Target, a hemerythrin-like domain-containing protein from Clostridium: MLGLFTDRLLICVDKIDEQHIKLFNAIEQFREACNDRDWDEVIRVFNFLKVYFENHFKDEEEYMVKYMYSGYEEHKAEHNLFLRKIYAFDSVLKMNYISITKIMEMNEFFTENFVMHLSEVDSKLGVFLNDKL

Starting antibody Fv, with heavy and light chains each numbered sequentially: VH: QVQLQQWGAGLLKPSETLSLTCAVYGGSLSGYSWSWIRQPPGKGLEWIGEIRHSGRTKYNPSLKSRVTMSVDTSKNQFSLKVSSVTAADTAVYFCARLDLYDLYLDVWGKGTTVTVSS VL: QSVLTQPPSASGTPGQRVSISCSGSSSKFRGWLVWWYQQLPGTAPKLLIFFNKIRPSGVPDRFSGSKSGTSASLAISGLRSEDEADYYCAAQLSLGSGMVFGTGTKVTVL

Computed backbone of the complex, before any changes:
């Protein structure tokens, strides 16, 4: 995962870029914990990811509102879909047991969907914000 | 506040095994990676390797054949061994904590000077 | 085998700007993130810059970092005598390959 984060994924808004890099690093830690079957670490990193994505999307949306980004509704809808998936995984983790199949689904979700969101959704926001900032 | 205290034998003969230990105070081994870095006299920093509380390691490829790291979770300590030392292993050795999300070494030990006699 | 190359030294007078370069092979350095550490004489290093240009809390804003392609740079503006130290860039290689430090730059304040 870290080997896929390159300068082309930067949107050149410092706060958001820091958050994107930190999320990449956390997703790699999640993947490594899954591979090690370190379930305490899997839960710890998942809880970090859940809270961090919530705050990250809120920060992006604040920029969109402040600068009146015309793509706000579509972008927010992508955030809501992403968070709904995270909340579904959160409910699974609160059960009395950990399903290996569900853990693998979480890992695939993070590794595939975050990069797609950056490259296809956040890149458009980045172009817009750099014209205004 | 997390602090690192390190110790080990400082004077070795060629072919001996260097052994250093780092104790972690004010924090847990879990949730971080734990590193050893060395610095020969008048030279730059060289990353040796890192270990997780699970025991998973990563080593500098140039040193991998001679390096072993271990963790003792009951003592909240991690350790470095370097086998078959030569004068080239003379250095100050640091232990350090790696933050897993920002990926920088945020807490360092004070260093242990190791001299390999000629 | 991966090496981050820095000039061995740099110097300036108080109040001036000093820049330190950090470069690696283009095949392995591209897409890397760069960290900078300061090592005062007789001490362990401390972080100055992470993720190419971000200053942690407590680092003065006269320290700045940048990266373009295969080259990264640390700039010290308003040079002070306490900035006389060794400076190291660092990078993480591709997933799980470890950490690499640059060759180091000694900054002298004239």
């Amino acid at each position: 995962m870290l080997g896929l984060f390159t300068d082309r994924l930067l949107i050149c808004v410092d706060k958001i870029d820091e958050q994107h890099i930190k999320l990449f690093n956390a997703i790699e830690q999640f993947r490594e914990a899954c591979n090690d079957r370190d379930w305490d670490e899997v839960i710890r990193v998942f809880n970090f990811l859940k809270v961090y994505f919530e705050n990250h999307f809120k920060d992006e949306e604040e920029y969109m509102v402040k600068y009146m980004y015309s793509g706000y509704e579509e972008h927010k809808a992508e955030h809501n879909l992403f968070l709904r998936k995270i909340y579904a995984f959160d409910s699974v983790l609160k059960m009395n047991y950990i399903s290996i199949t569900k853990i693998m689904e979480m890992n695939e979700f993070f590794t595939e969907n975050f990069v797609m969101h950056l490259s296809e959704v956040d890149s458009k926001l980045g172009v817009f914000l750099n014209d205004k900032l | 506040q997390v602090q690192l205290q390190q110790w080990g034998a400082g004077l070795l003969k060629p072919s001996e095994t260097l052994s250093l230990t780092c104790a972690v105070y004010g924090g847990s081994l879990s949730g971080y990676s734990w590193s050893w870095i060395r610095q020969p006299p008048g030279k730059g920093l060289e990353w040796i390797g890192e270990i997780r509380h699970s025991g998973r390691t990563k080593y500098n490829p140039s040193l991998k054949s001679r390096v072993t790291m271990s963790v003792d979770t009951s003592k909240n300590q991690f350790s470095l061994k370097v086998s078959s030392v030569t004068a080239a292993d003379t250095a100050v050795y640091f232990c350090a904590r790696l933050d897993l999300y920002d990926l920088y070494l945020d807490v360092w030990g004070k260093g242990t000077t190791v001299t390999v006699s000629s | 085998q991966s090496v981050l190359t820095q000039p061995p030294s740099a110097s300036g007078t108080p109040g001036q700007r000093v820049s330190i370069s950090c470069s690696g092979s283009s095949s392995k350095f591209r897409g890397w993130l760069v960290w900078w550490y300061q090592q005062l004489p007789g001490t362990a290093p401390k972080l100055l810059i992470f993720f190419n240009k971000i200053r942690p809390s407590g680092v003065p804003d006269r320290f700045s970092g940048s990266k373009s392609g295969t080259s990264a740079s640390l700039a010290i503006s308003g040079l002070r005598s306490e900035d006389e130290a060794d400076y190291y860039c660092a990078a993480q290689l591709s997933l799980g390959s470890g950490m690499v430090f640059g060759t180091g730059t000694k900054v002298t304040v004239l």

All structures and binding outcomes here are computed predictions, not measurements.

## Mutant 1

Does light K53V undermine what the starting design, the first template, already does well?

Result: Yes, it severely undermines predicted binding. Light Lys53 in CDR-L2 forms a salt bridge with target Asp14. Valine is short and uncharged, so losing that pairing probably explains why the mutant cannot be placed reliably on the target.

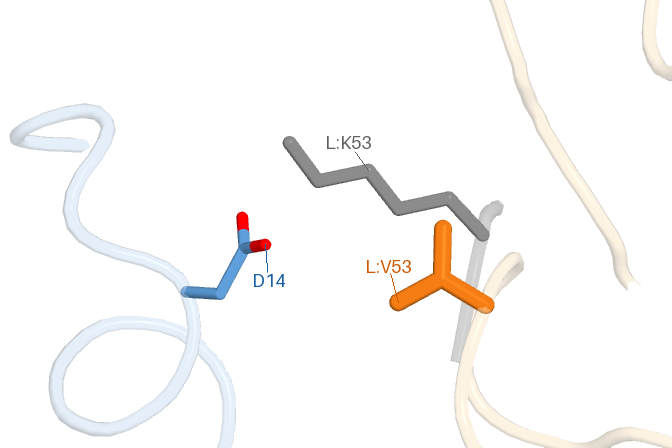
Light K53V beside target Asp14, with the old side chain gray, the new one orange and the target blue. Dashes in these pictures mark polar contacts in a single prediction; a bond that most other predictions lack is treated as absent in the text.

## Mutant 2

Would heavy G31H with heavy H53N be considered affinity-maturing?

Result: No, predicted affinity erodes sharply. In the template, heavy Gly31 in CDR-H1 grazes target Glu41 and Arg44, while heavy His53 in CDR-H2 hydrogen-bonds to target Asp38. The mutant has no dependable bound structure, so crowding and a lost hydrogen bond remain only possible causes.

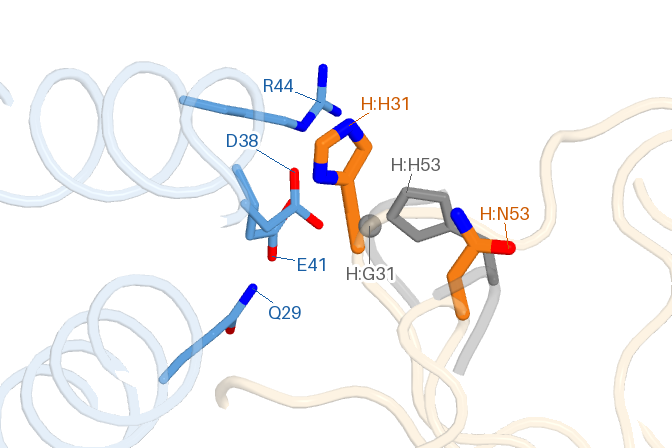
Heavy G31H and H53N with target Gln29, Asp38, Glu41 and Arg44.

## Mutant 3

Does the mutant with heavy S30G and light G31N retain less affinity than the template?

Result: Yes, it is predicted to retain far less. Heavy Ser30 only brushes target Arg44, as light Gly31 in CDR-L1 does target Phe5 and Thr6. Such faint contacts do not explain the loss, and the mutant's binding mode is uncertain.

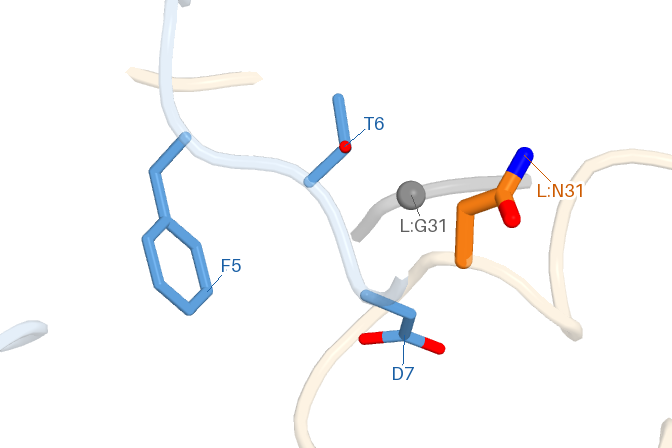
Light G31N near target Phe5, Thr6 and Asp7.

## Mutant 4

Would light I54K with light L95F be a step backward?

Result: Yes, modelled binding worsens greatly. Light Ile54 in CDR-L2 rests against target Glu18, and light Leu95 in CDR-L3 against target Met1 and Glu28. Lysine could in principle pair with that Glu18, yet no convincing complex emerges, and neither change can be blamed alone.

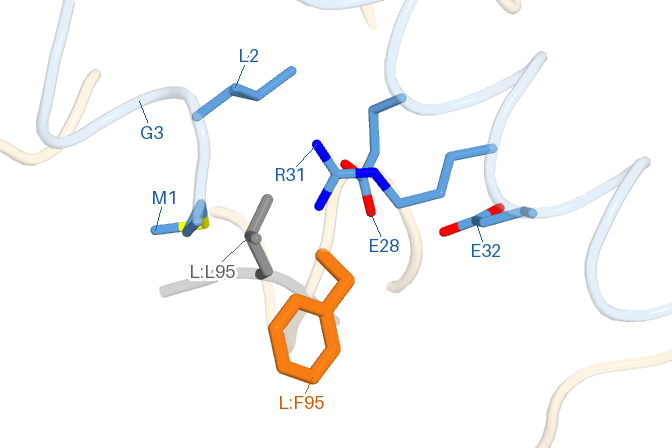
Light L95F among target Met1, Glu28, Arg31 and Glu32.

## Mutant 5

Do heavy K58E and heavy Y101W undermine the template's strengths?

Result: Yes, predicted binding falls steeply. Heavy Lys58 forms a salt bridge with target Glu32. Heavy Tyr101 in CDR-H3 lies against target Lys22, Ala26, Gln29 and Phe48, with a backbone hydrogen bond to target Asn25. Glutamate may be repelled and tryptophan may be too bulky, but there is no trustworthy mutant structure to show either.

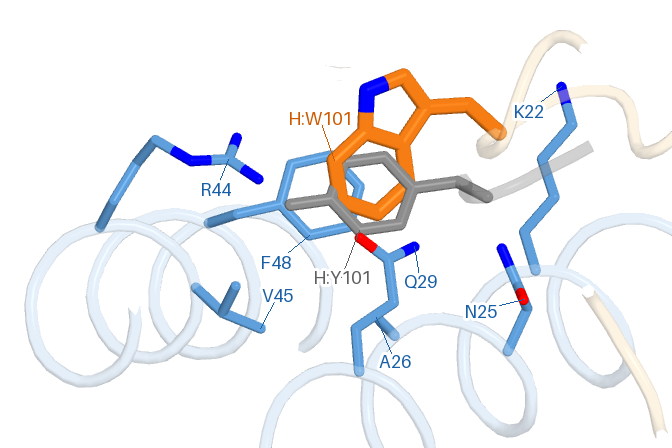
Heavy Y101W with target Lys22, Asn25, Ala26, Gln29 and Phe48.

## Mutant 6

Would heavy D102N with light L95F count as affinity-maturing?

Result: Yes, predicted affinity matures, and this becomes the template. Heavy Asn102 packs against target Lys22 where aspartate forms a salt bridge. Light Phe95 keeps target Glu28 and trades target Met1 for Glu32. Elsewhere, light Gly31 gains a backbone-to-backbone hydrogen bond with target Asp7, and light Phe51 replaces heavy Tyr101 against target Lys22.

This resettling may outweigh the lost charge pair, though neither change is isolated. Since light L95F is tolerated here, suspicion in mutant 4 shifts toward light I54K.

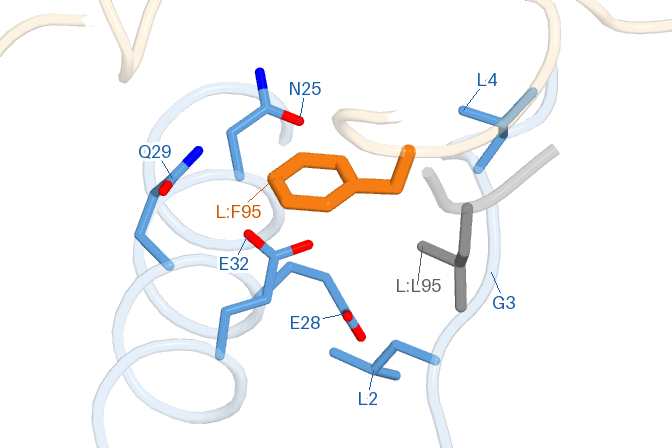
Light L95F with target Gly3, Leu4, Glu28 and Glu32.

## Mutant 7

Does the heavy R52K mutant retain less affinity than the template?

Result: No, it is predicted to hold more, and the change is kept. Like arginine, heavy Lys52 in CDR-H2 hydrogen-bonds to target Gln29 and pairs with target Glu32. Heavy Leu100 loses its backbone hydrogen bond to that Gln29, and light Phe95 leaves that Glu32. The slimmer cation may fit more easily, but the contacts do not explain the gain.

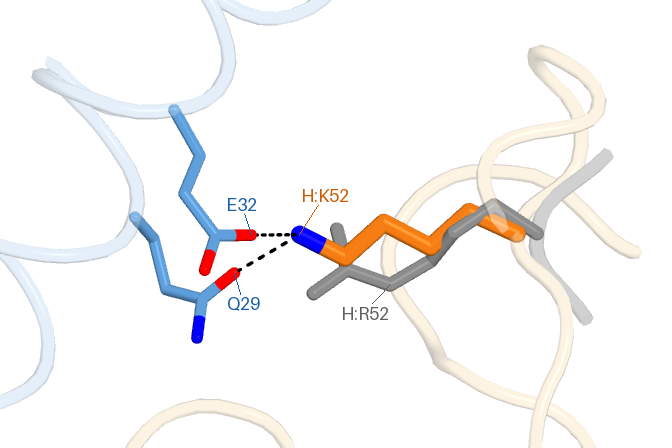
Heavy R52K beside target Gln29 and Glu32.

## Mutant 8

Would heavy L100I with light W32I be a step backward?

Result: No, it is a predicted step forward, and both changes join the template. Heavy Ile100 sits against target Gln29, as leucine does. Light Ile32 skims target Leu4 and Asp7, as tryptophan does, and also Phe5. With contacts so similar, a subtler benefit in loop shape is plausible, from either change or both.

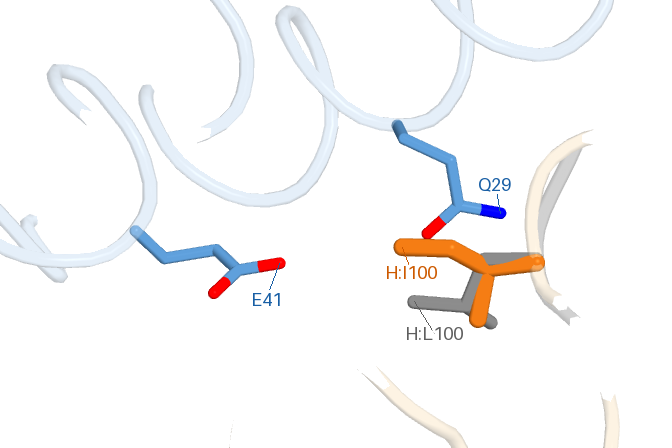
Heavy L100I near target Gln29 and Glu41.

## Mutant 9

Do heavy R56Y and light I54M undermine what the template does well?

Result: No, predicted binding keeps pace, and the template stays. Heavy Tyr56 gives up arginine's salt bridges to target Glu32 and Asp36 but still touches the latter. Light Met54 reaches target Asp14 as well as Glu18. Heavy Ser54 gains a hydrogen bond to target Asp36, and light Phe50 meets target Glu18, so the additions may offset the lost charge.

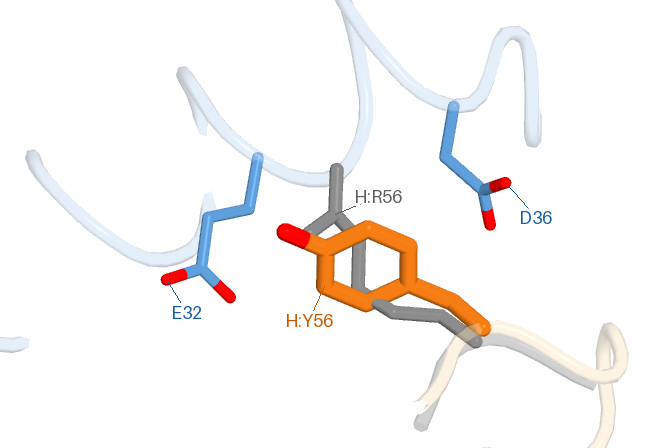
Heavy R56Y beside target Glu32 and Asp36.

## Mutant 10

Would light F95V be considered an affinity-maturing change?

Result: No, computed affinity stays about flat, and valine is not adopted. In the current template, light Phe95 covers target Met1, Gly3 and Glu28, whereas valine contacts target Gly3 and Leu4. The aromatic ring therefore appears dispensable.

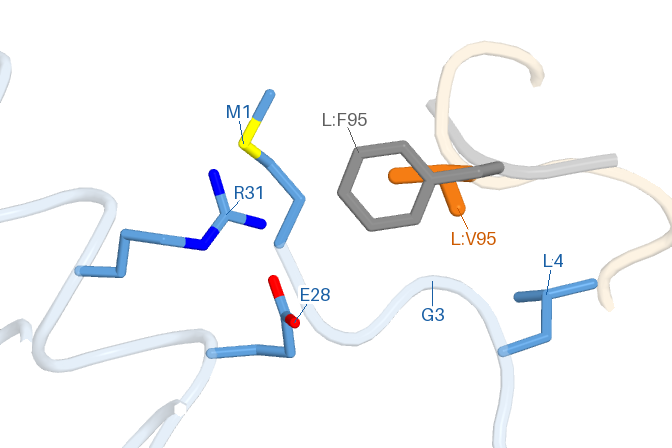
Light F95V with target Met1, Gly3, Leu4 and Glu28.

## Mutant 11

Does the mutant with heavy Y101S and light L33D retain less affinity?

Result: Yes, far less is predicted, with no reliable bound arrangement. Serine removes the heavy Tyr101 ring from target Ala26 and Phe48. Aspartate puts a charge where light Leu33 in CDR-L1 meets target Phe5 and Ile21. Both surfaces are nonpolar, so either change could spoil hydrophobic packing.

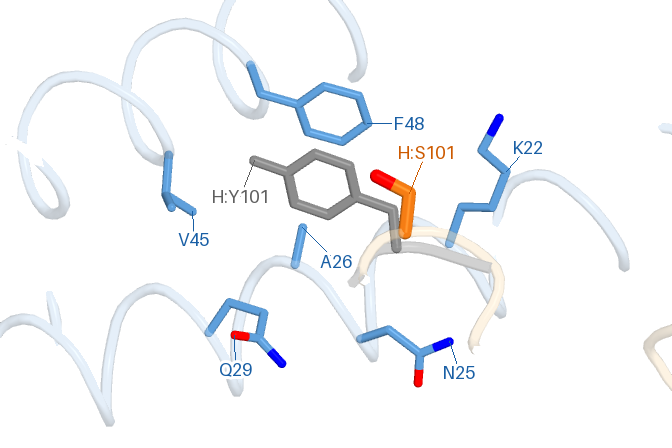
Heavy Y101S, laid onto the template's pose, with target Asn25, Ala26 and Phe48.

## Mutant 12

Would heavy I100L with light G31L set this binder back?

Result: Yes, expected binding worsens, and both are dropped. Heavy Leu100 still touches target Gln29. Light Leu31 loses glycine's backbone hydrogen bond to target Asp7 and finds no lasting contact, although light Lys67 gains a salt bridge to that aspartate. Glycine may let the backbones approach closely, but undoing heavy L100I could also contribute.

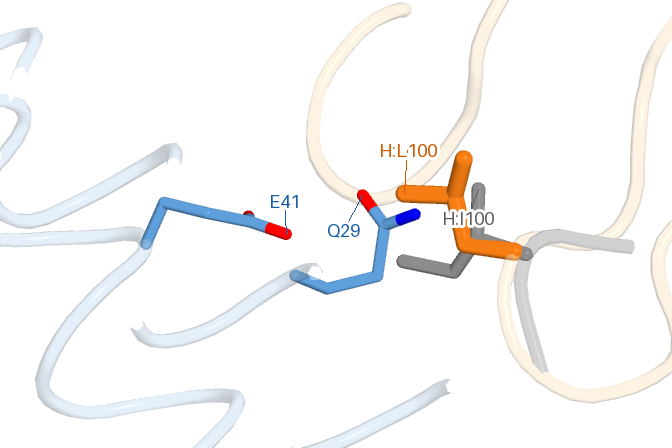
Heavy I100L near target Gln29 and Glu41.

## Mutant 13

Do light L33F and light I54N undermine the template?

Result: Yes, modelled binding suffers badly. Light Phe33 keeps target Ile21 but leaves target Phe5 for Asp17 and Glu18. Light Asn54 hydrogen-bonds to that Glu18 instead of packing against it. Light Gly31 loses its bond to target Asp7, and light Gln92 its contact with target Leu4.

New hydrogen bonds from heavy Ser54 to target Asp36 and heavy Asn102 to target Lys22 do not compensate. The larger ring may displace CDR-L1, though its effect is not isolated.

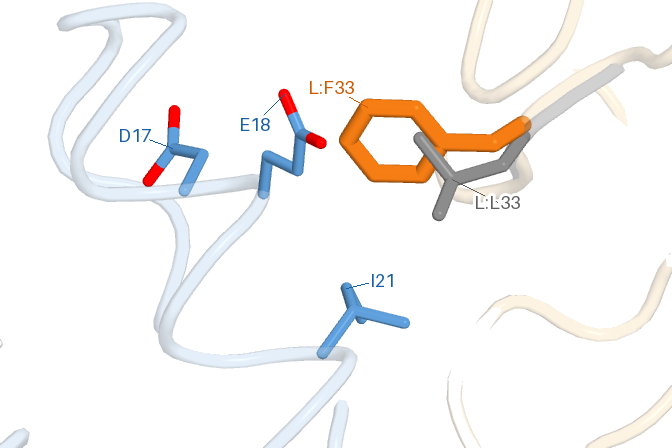
Light L33F, with the old binder laid onto the new pose, beside target Asp17, Glu18 and Ile21.

## Mutant 14

Would heavy S54N with light F95Y mature affinity?

Result: No, predicted affinity stays roughly level, so the template stands. Heavy Asn54 hydrogen-bonds to target Asp36 and Asp38, which serine hardly reaches. Light Tyr95 keeps target Met1 and Gly3 and hydrogen-bonds to target Glu28. These bonds may merely repay the cost of displacing water.

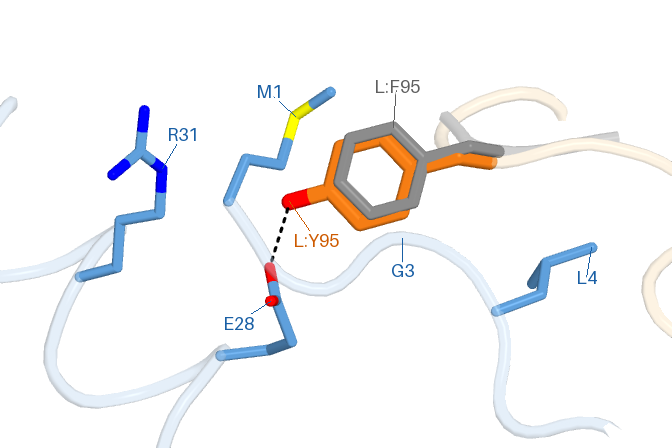
Light F95Y with target Met1, Gly3 and Glu28.

## Mutant 15

Does the mutant with light I32L and light F95K retain less affinity?

Result: No, it is predicted to retain about the same, and neither change is kept. Light Leu32 settles against target Leu4. Light Lys95 lies along target Gly3 and Leu4, hydrogen-bonds to the backbone of target Leu2 and forms a salt bridge with target Glu28. Repulsion from nearby target Arg31 may cancel the benefit.

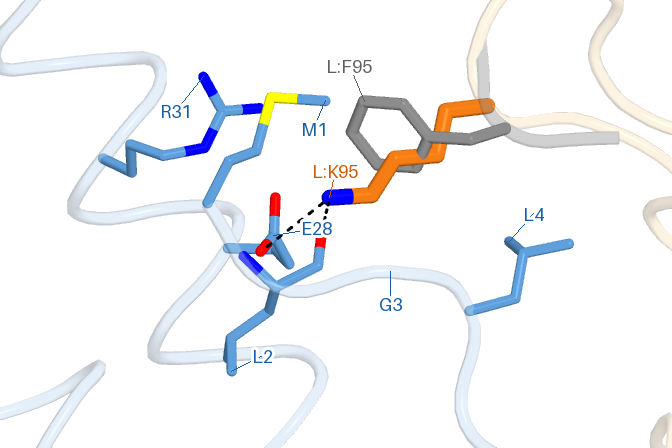
Light F95K among target Leu2, Gly3, Leu4, Glu28 and Arg31.

## Mutant 16

Would light Q92R with light F95L be a step backward?

Result: No, the prediction is more like standing still, and the template remains. Light Arg92 loosens glutamine's contact with target Leu4, while light Leu95 keeps target Met1 and Gly3 but not Glu28. Neither loss seems important. Tolerance of leucine hints, without proving, that heavy D102N matters more in mutant 6.

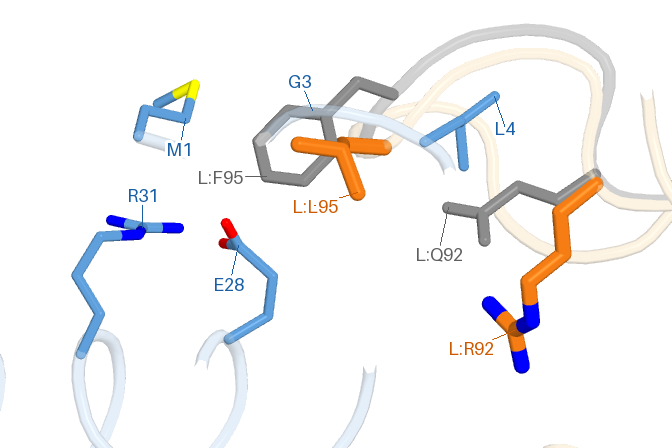
Light F95L and Q92R with target Met1, Gly3, Leu4 and Glu28.

## Mutant 17

Do heavy S30N and light F95Y undermine what the template does well?

Result: No, computed binding keeps pace, and the template is unchanged. Heavy Asn30, like serine, only grazes target Arg44. Light Tyr95 stays on target Met1 and Gly3 and hydrogen-bonds to target Glu28 and Arg31. Extra polar contacts here again appear to add little.

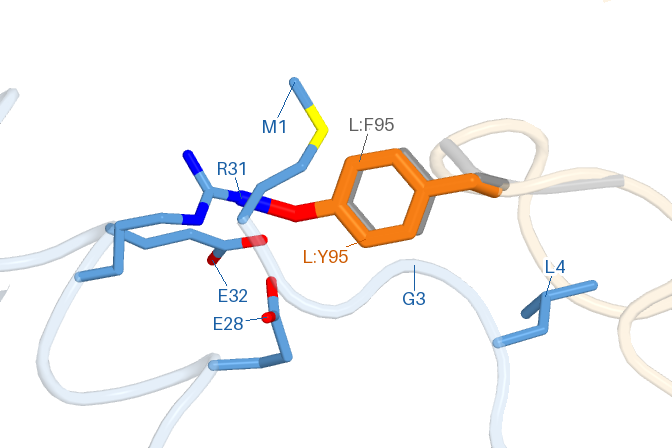
Light F95Y with target Met1, Gly3, Glu28 and Arg31.

## Which design comes out best?

Mutant 8 is predicted to bind far better than the start. It carries heavy R52K, L100I and D102N with light W32I and L95F, and its interface is modelled with confidence.

Its sequence: VH: QVQLQQWGAGLLKPSETLSLTCAVYGGSLSGYSWSWIRQPPGKGLEWIGEIKHSGRTKYNPSLKSRVTMSVDTSKNQFSLKVSSVTAADTAVYFCARLDIYNLYLDVWGKGTTVTVSS VL: QSVLTQPPSASGTPGQRVSISCSGSSSKFRGILVWWYQQLPGTAPKLLIFFNKIRPSGVPDRFSGSKSGTSASLAISGLRSEDEADYYCAAQLSFGSGMVFGTGTKVTVL

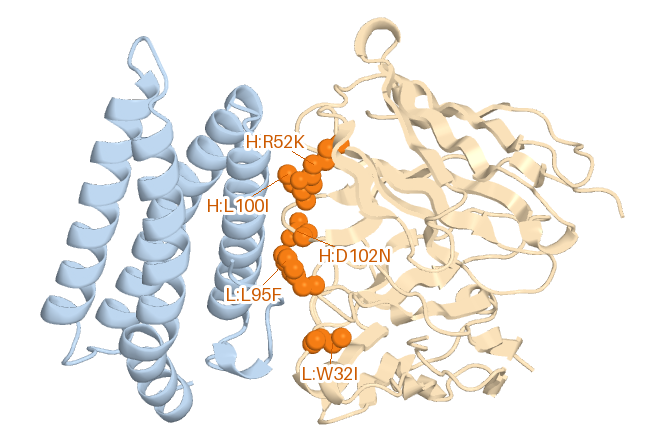
The final complex, with the target pale blue, the binder pale orange and side chains that differ from the start as orange spheres.

## What does this target want from a binder?

The predictions favor positive side chains facing the target's acids: light Lys53 at target Asp14, and heavy Lys52 and Lys58 at target Glu32. Lysine outperforms arginine at heavy 52. Heavy Arg56 pairs with target Glu32 and Asp36, although tyrosine is tolerated there alongside light I54M.

They also favor well-sized nonpolar groups: heavy Tyr101 on target Ala26 and Phe48, heavy Ile100 on target Gln29, light Leu33 on target Phe5 and Ile21, and isoleucine or methionine at light 54 on target Glu18. Heavy Leu103 and light Phe51 add packing but are untested. Neutral heavy Asn102 suits target Lys22, and light Gly31 appears to allow the backbone bond to target Asp7. Most of these preferences are inferred from paired changes.

Light 95 accepts varied side chains, and added hydrogen bonds there or at heavy 54 bring no clear predicted gain. The predictions argue against removing the charge at light 53 and, less certainly, against reversing it at heavy 58, enlarging light Gly31, making light 54 polar, or altering the size or polarity of heavy Tyr101 and light Leu33.